# Stepwise mutation of a minibinder against an HTH hxlR-type domain-containing protein

The target was an HTH hxlR-type domain-containing protein from the Bacteroidota/Chlorobiota group.

Target sequence: MENNLNPAHCPAMDTIALIGGRWKVVILHVLSKHARRFGEISVRVPSISRKVLTEQLKELEADGLISRKQYNELPRKVEYALTEYGESLCPLLAYIAAWTKESVHTRLN

Starting binder sequence: SPSPAEEARDALLLFRGRPAKALVEHFARRGGSLEELARAMKVIIEILSRKTSNPDVRRQLRSIFEELLEFLRRLAEERAQ

All structures and effects on binding were computed, not measured.

## The faces of helices 1 and 2

The first step applied L23I+R30K+I44F to the binder. L23 had rested against target T15, L92, Y95 and W99, R30 had touched Y95 and paired with E102, and I44 had met L18 and L89. In predicted binding, the variant was impaired, and the starting sequence remained the working design. No reliable complex emerged. A branched isoleucine or bulky phenylalanine may have fitted the hydrophobic surface poorly, but the three effects could not be separated.

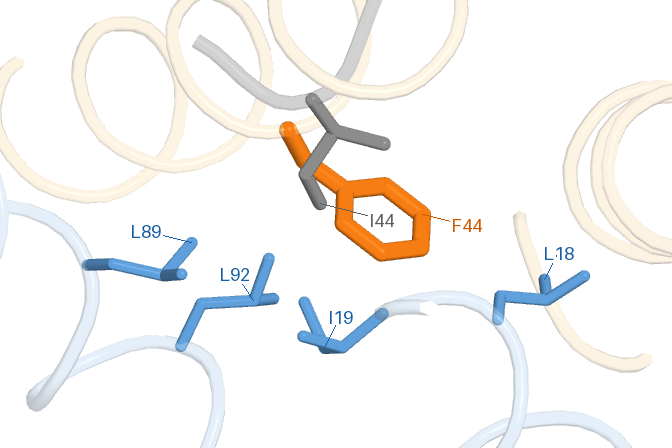
Binder mutation I44F, with the old side chain in gray, the new one in orange and target L18, I19, L89 and L92 in blue. The close-ups each come from a single predicted structure, whose polar contacts are dashed; the text goes by what most predictions agree on, which may be fewer bonds.

R30K+E36I+E46K altered the binder's salt bridge to target E102, its contact with P91 and its hydrogen bond to Y85, respectively. Modelled with the target, the variant seemed a weaker binder and was dropped. Its placement was uncertain. Removing two acids made helix 2 more positive, which may have contributed.

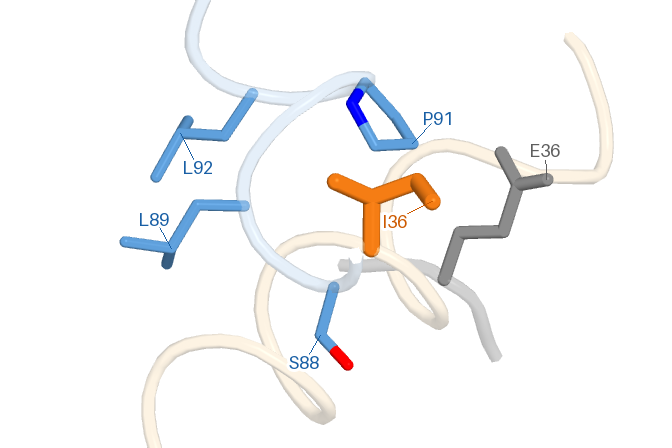
E36I, laid onto the earlier design's pose, near target S88, P91 and L92.

M41Y+E46D changed two helix 2 residues: M41, which grazed target L18, and E46, which hydrogen-bonded to Y85. Predicted binding improved, and the variant became the working design. Binder Y41 lay against target L92, D46 only brushed Y85, and the S33 backbone gained a hydrogen bond to Y95. Aromatic packing and the new bond plausibly outweighed the reduced Y85 contact, although neither mutation was tested alone.

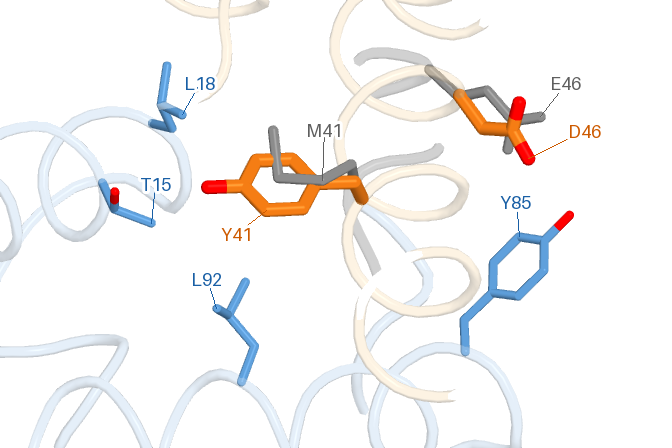
M41Y+E46D with target T15, L18, Y85 and L92.

R18I+E36K+R50H followed. Binder R18 had no persistent partner, E36 lay against target P91, and R50 hydrogen-bonded to the backbone of D63. The mutations were expected to lower affinity sharply and were discarded. The binder could not be placed with confidence. Histidine may have been too short to replace arginine's hydrogen bond, and the charge reversal at 36 was another possible cause.

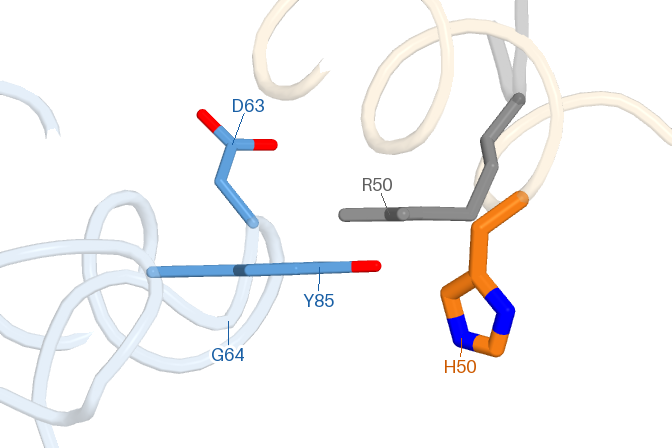
R50H, superposed on the earlier pose, with target D63, G64 and Y85.

L23V+F27L shortened two helix 1 side chains, of which L23 had contacted target T15 and W99, and F27 had contacted Y95. With both applied, predicted binding was greatly reduced, and the working design stood. No dependable arrangement was found. Both replacements were hydrophobic, suggesting that this patch also needed sufficient volume and a matching shape.

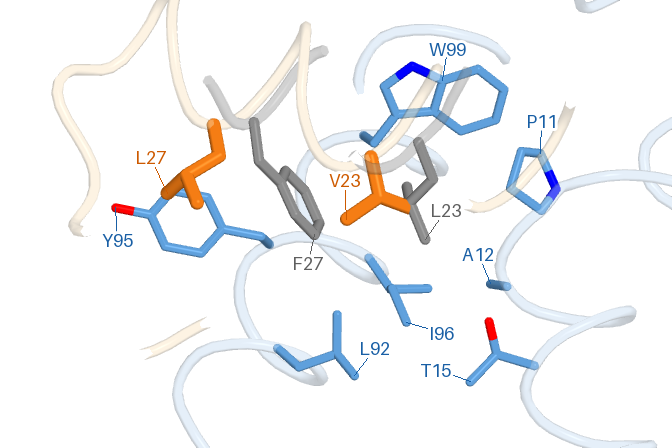
L23V+F27L among target T15, L92, Y95, I96 and W99.

## The connecting loop and neighbouring positions

P19A+G32A replaced binder P19, by then without a lasting target contact, and loop residue G32, which skimmed target Y95. The computed verdict was better binding, and both mutations were carried forward. A19 remained unengaged, while A32 settled against Y95. Binder V24 gained target L92, and F27 gained L92 and I96; Y41 left L92, and H26 lost a hydrogen bond to E102. Removing proline may have regularised helix 1, while the added loop methyl offered the tyrosine ring a nonpolar surface.

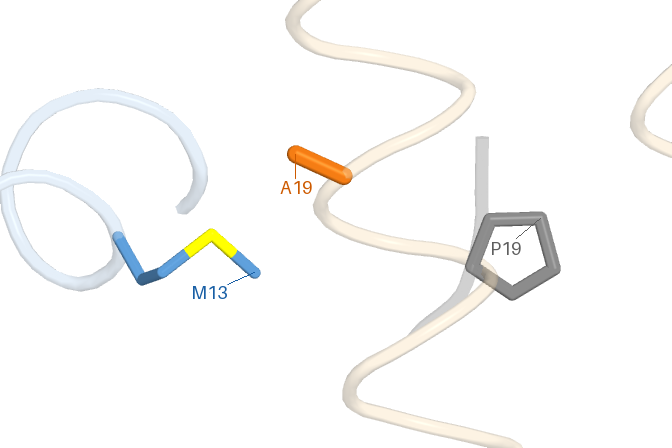
P19A, with the old binder laid onto the new pose, near target M13.

In F27L+A32G+K42L, the original F27 had spanned target L92, Y95, I96 and W99, A32 had touched Y95, and K42 had just reached Y85. In modelled binding, the variant was severely impaired and was set aside. It gave no trustworthy complex. Trimming two side chains around Y95 probably weakened the packing there, though K42L could also have contributed.

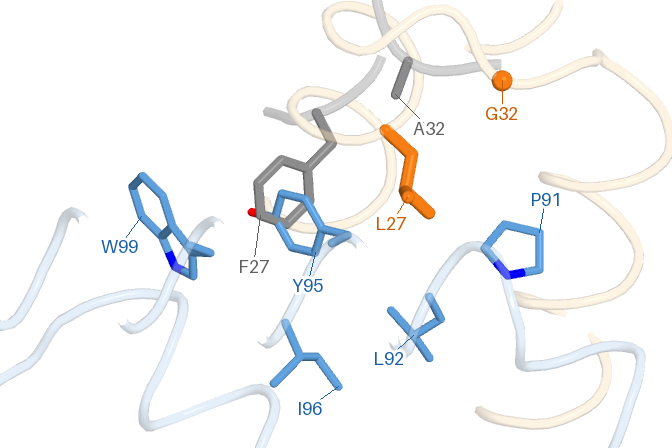
F27L+A32G beside target L92, Y95, I96 and W99.

A5D+V24A changed binder A5, which had no stable target contact, and V24, which leaned on target L92. In the modelled complex, the variant appeared a far weaker binder and was not kept. Neither new residue held a contact, although binder I44 gained one with target L18. The likeliest explanation was that alanine could not reach L92, but an indirect effect of A5D was not excluded.

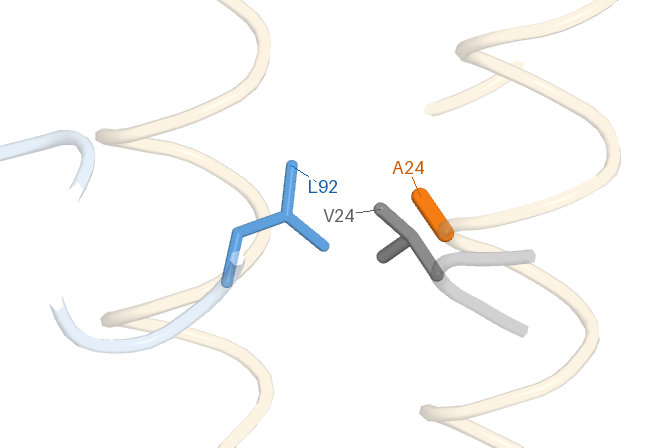
V24A opposite target L92.

A32E+R39V replaced the loop alanine lying against target Y95 and a helix 2 arginine that grazed S88. Predicted binding deteriorated, and the working design was unchanged. Both new residues retained those contacts, but the hydrogen bond from the binder's S33 backbone to Y95 disappeared. The larger, charged glutamate may have shifted the loop.

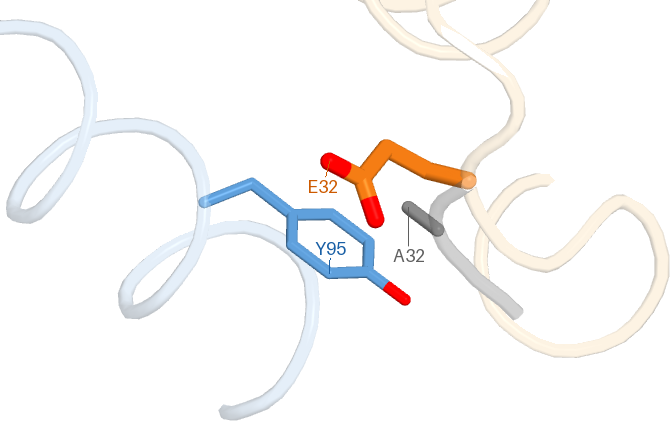
A32E next to target Y95.

V24I+L48E+L75V placed one mutation in each helix. Of the original residues, only V24 had consistently touched the target, at L92. The combination was expected to raise affinity and was adopted. I24 kept L92, E48 reached target L18, and V75 had no regular partner. Binder A19, A20 and L23 gained target D14, T15 and P11, respectively, while K51 lost its salt bridge to D63. Together with V24A, this suggested that extra hydrophobic bulk suited position 24, although E48 may have shared the credit.

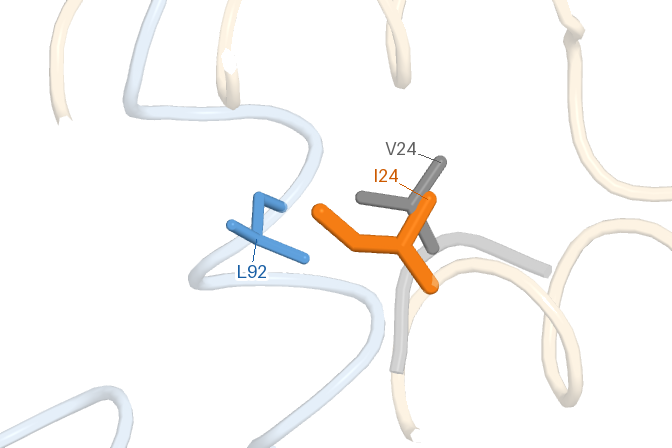
V24I opposite target L92.

## Along helix 1

F15K+L23E put charges at binder F15, which brushed target D14, and L23, which nestled against P11, A12 and I96. With these applied, computed binding was much reduced, and the variant was rejected. Its position on the target was unresolved. Burying a carboxylate among nonpolar side chains is costly, making L23E the more likely cause.

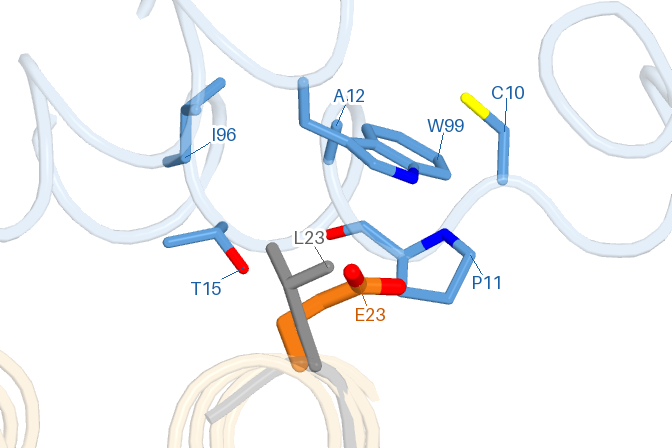
L23E, overlaid on the earlier pose, among target P11, A12, I96 and W99.

R16E+F27D came next. Binder R16 had lain along target D14, A17 and L18, forming a salt bridge with D14, while F27 had covered L92, Y95, I96 and W99. The prediction was far worse binding, so neither mutation was retained. No clear binding mode emerged. Glutamate would presumably repel D14, and aspartate would leave the hydrophobic patch poorly covered; either might have sufficed.

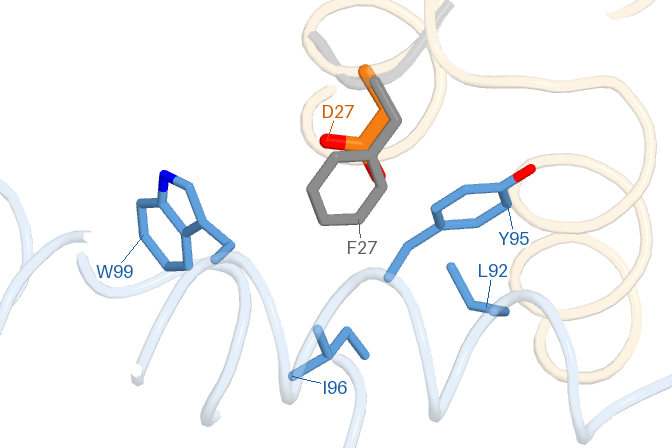
F27D, placed in the earlier pose, with target L92, Y95, I96 and W99.

F27L+K42R changed the same phenylalanine together with binder K42, which by then had no sustained target contact. In predicted binding, the variant was strongly impaired and was dropped. L27 retained only Y95, and R42 found no partner. Binder R16, A19 and A20 also lost target A17, D14 and T15, respectively. Because K42R was conservative, this step gave the clearest indication that the aromatic ring helped seat helix 1.

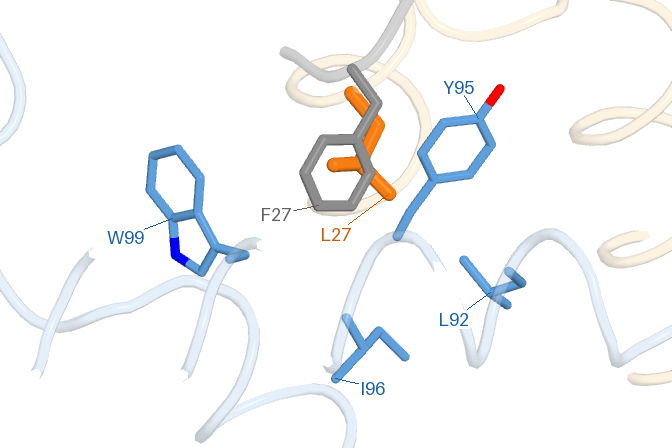
F27L facing target L92, Y95, I96 and W99.

R16F+G17L+D46K replaced the arginine paired with target D14, a glycine lightly touching L18, and an aspartate that now hydrogen-bonded to Y85. Modelled with the target, the variant seemed a much weaker binder and was discarded. Its contacts could not be reliably assigned. Loss of the two polar interactions, or crowding by leucine at 17, could have accounted for the result.

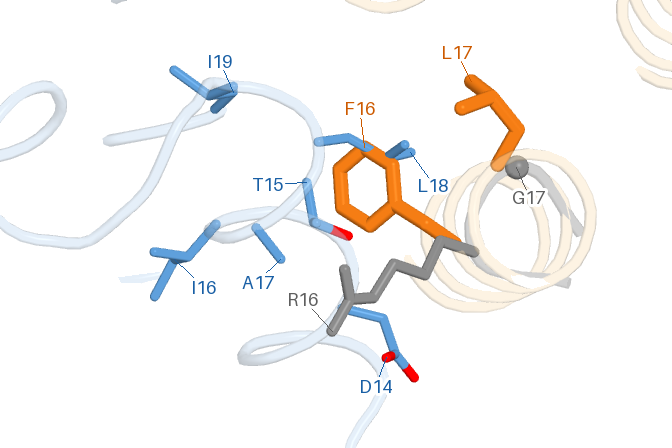
R16F+G17L, laid onto the earlier pose, near target D14, A17 and L18.

## The polar rim and the adjoining hydrophobic patch

E36W+R50K altered helix 2, where E36 had touched target P91 and hydrogen-bonded to Y95, and R50 had bonded to the D63 backbone. Predicted binding deteriorated greatly, and the working design stood. The complex was poorly defined. Tryptophan may have been too bulky beside P91, and lysine preserved arginine's charge without its hydrogen-bonding geometry.

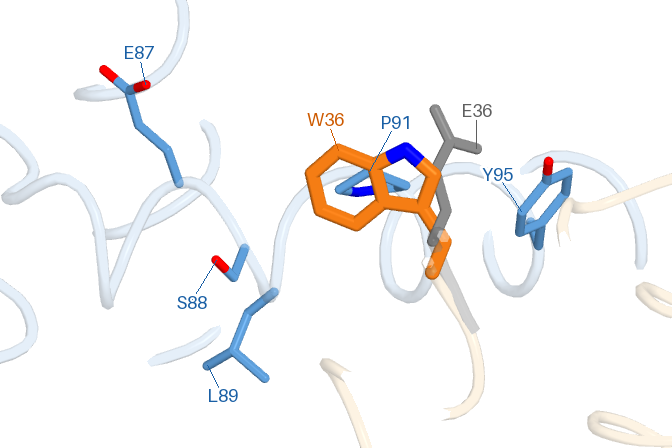
E36W, superposed on the earlier pose, beside target S88, P91 and Y95.

L12E+G17A changed binder L12, which lacked a lasting contact, and G17, which skimmed target L18. The pair was expected to raise affinity and entered the working design. E12 remained unengaged and A17 still only grazed L18, but binder K51 regained its salt bridge with target D63. The local contacts did not explain the gain; alanine may have stabilised helix 1 relative to glycine.

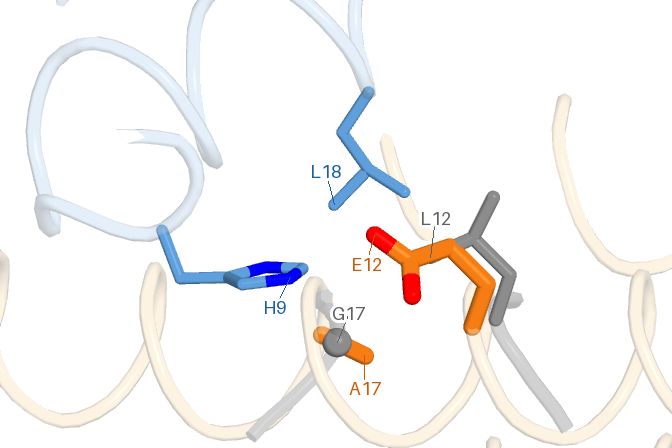
L12E+G17A with target H9 and L18.

L23K+F27D+E48D replaced binder L23, which contacted target P11, A12, I96 and W99, F27, which contacted L92, Y95, I96 and W99, and E48, which touched L18. With these applied, modelled binding was drastically reduced, and the variant was set aside. No convincing complex formed. Charges at 23 and 27 probably conflicted with the nonpolar surface, and any effect of shortening E48 was obscured.

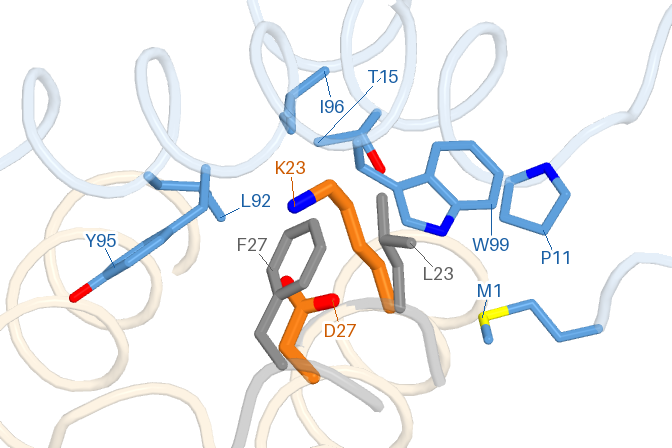
L23K+F27D, overlaid on the earlier pose, with target P11, L92, Y95, I96 and W99.

R30K+R50K+K51M changed three basic binder residues. R30 and K51 had formed salt bridges with target E102 and D63, respectively, and R50 had bonded to the D63 backbone. The computed verdict was far worse binding, and the mutations were not kept. The binder's orientation was uncertain. Methionine could not form a salt bridge, and the lysines may have lacked arginine's reach.

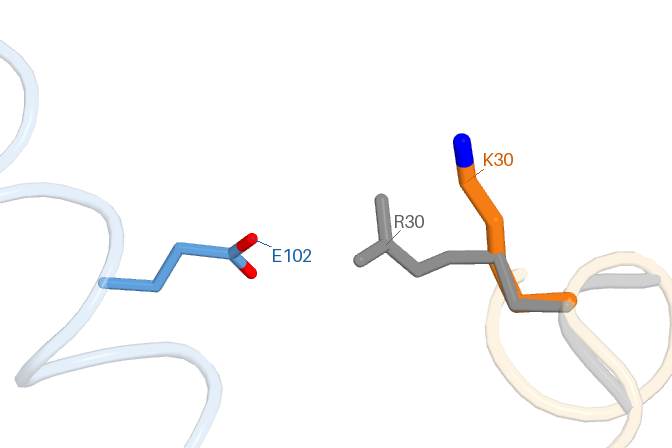
R30K, placed in the earlier pose, opposite target E102.

## The resulting interface

The best design carried L12E+G17A+P19A+V24I+G32A+M41Y+E46D+L48E+L75V. It was predicted to bind far better than the starting design, and its interface was modelled with confidence.

Final binder sequence: SPSPAEEARDAELLFRARAAKALIEHFARRGASLEELARAYKVIIDIESRKTSNPDVRRQLRSIFEELLEFLRRVAEERAQ

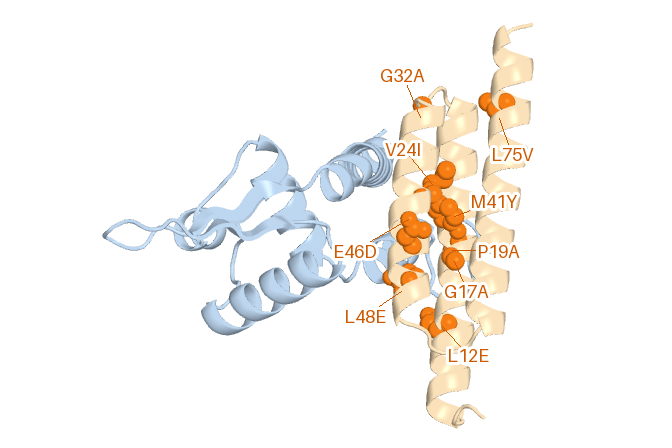
The final complex, with the target in pale blue, the binder in pale orange and side chains differing from the start as orange spheres.

The predictions favoured a closely fitted hydrophobic centre on helix 1: leucine at 23 against target P11, A12, I96 and W99, isoleucine at 24 against L92, and phenylalanine at 27 across L92, Y95, I96 and W99. Alanine suited loop position 32, where it touched target Y95 alongside the hydrogen bond from the binder's S33 backbone. Alanines at 17 and 19 also accompanied predicted gains. On helix 2, nonpolar A40, V43, I44 and I47 covered the surface around target L18, Y85 and L89.

Around this centre, the favoured design paired binder R16, R30 and K51 with target D14, E102 and D63, and hydrogen-bonded E36, D46 and R50 to Y95, Y85 and the D63 backbone. Because every step combined mutations, preferences at single positions remained inferences. The predictions most consistently disfavoured smaller or charged side chains at 23 and 27. They also argued against alanine at 24, glutamate at 32, lysine at 46, and replacing E36 or the arginines at 16, 30 and 50.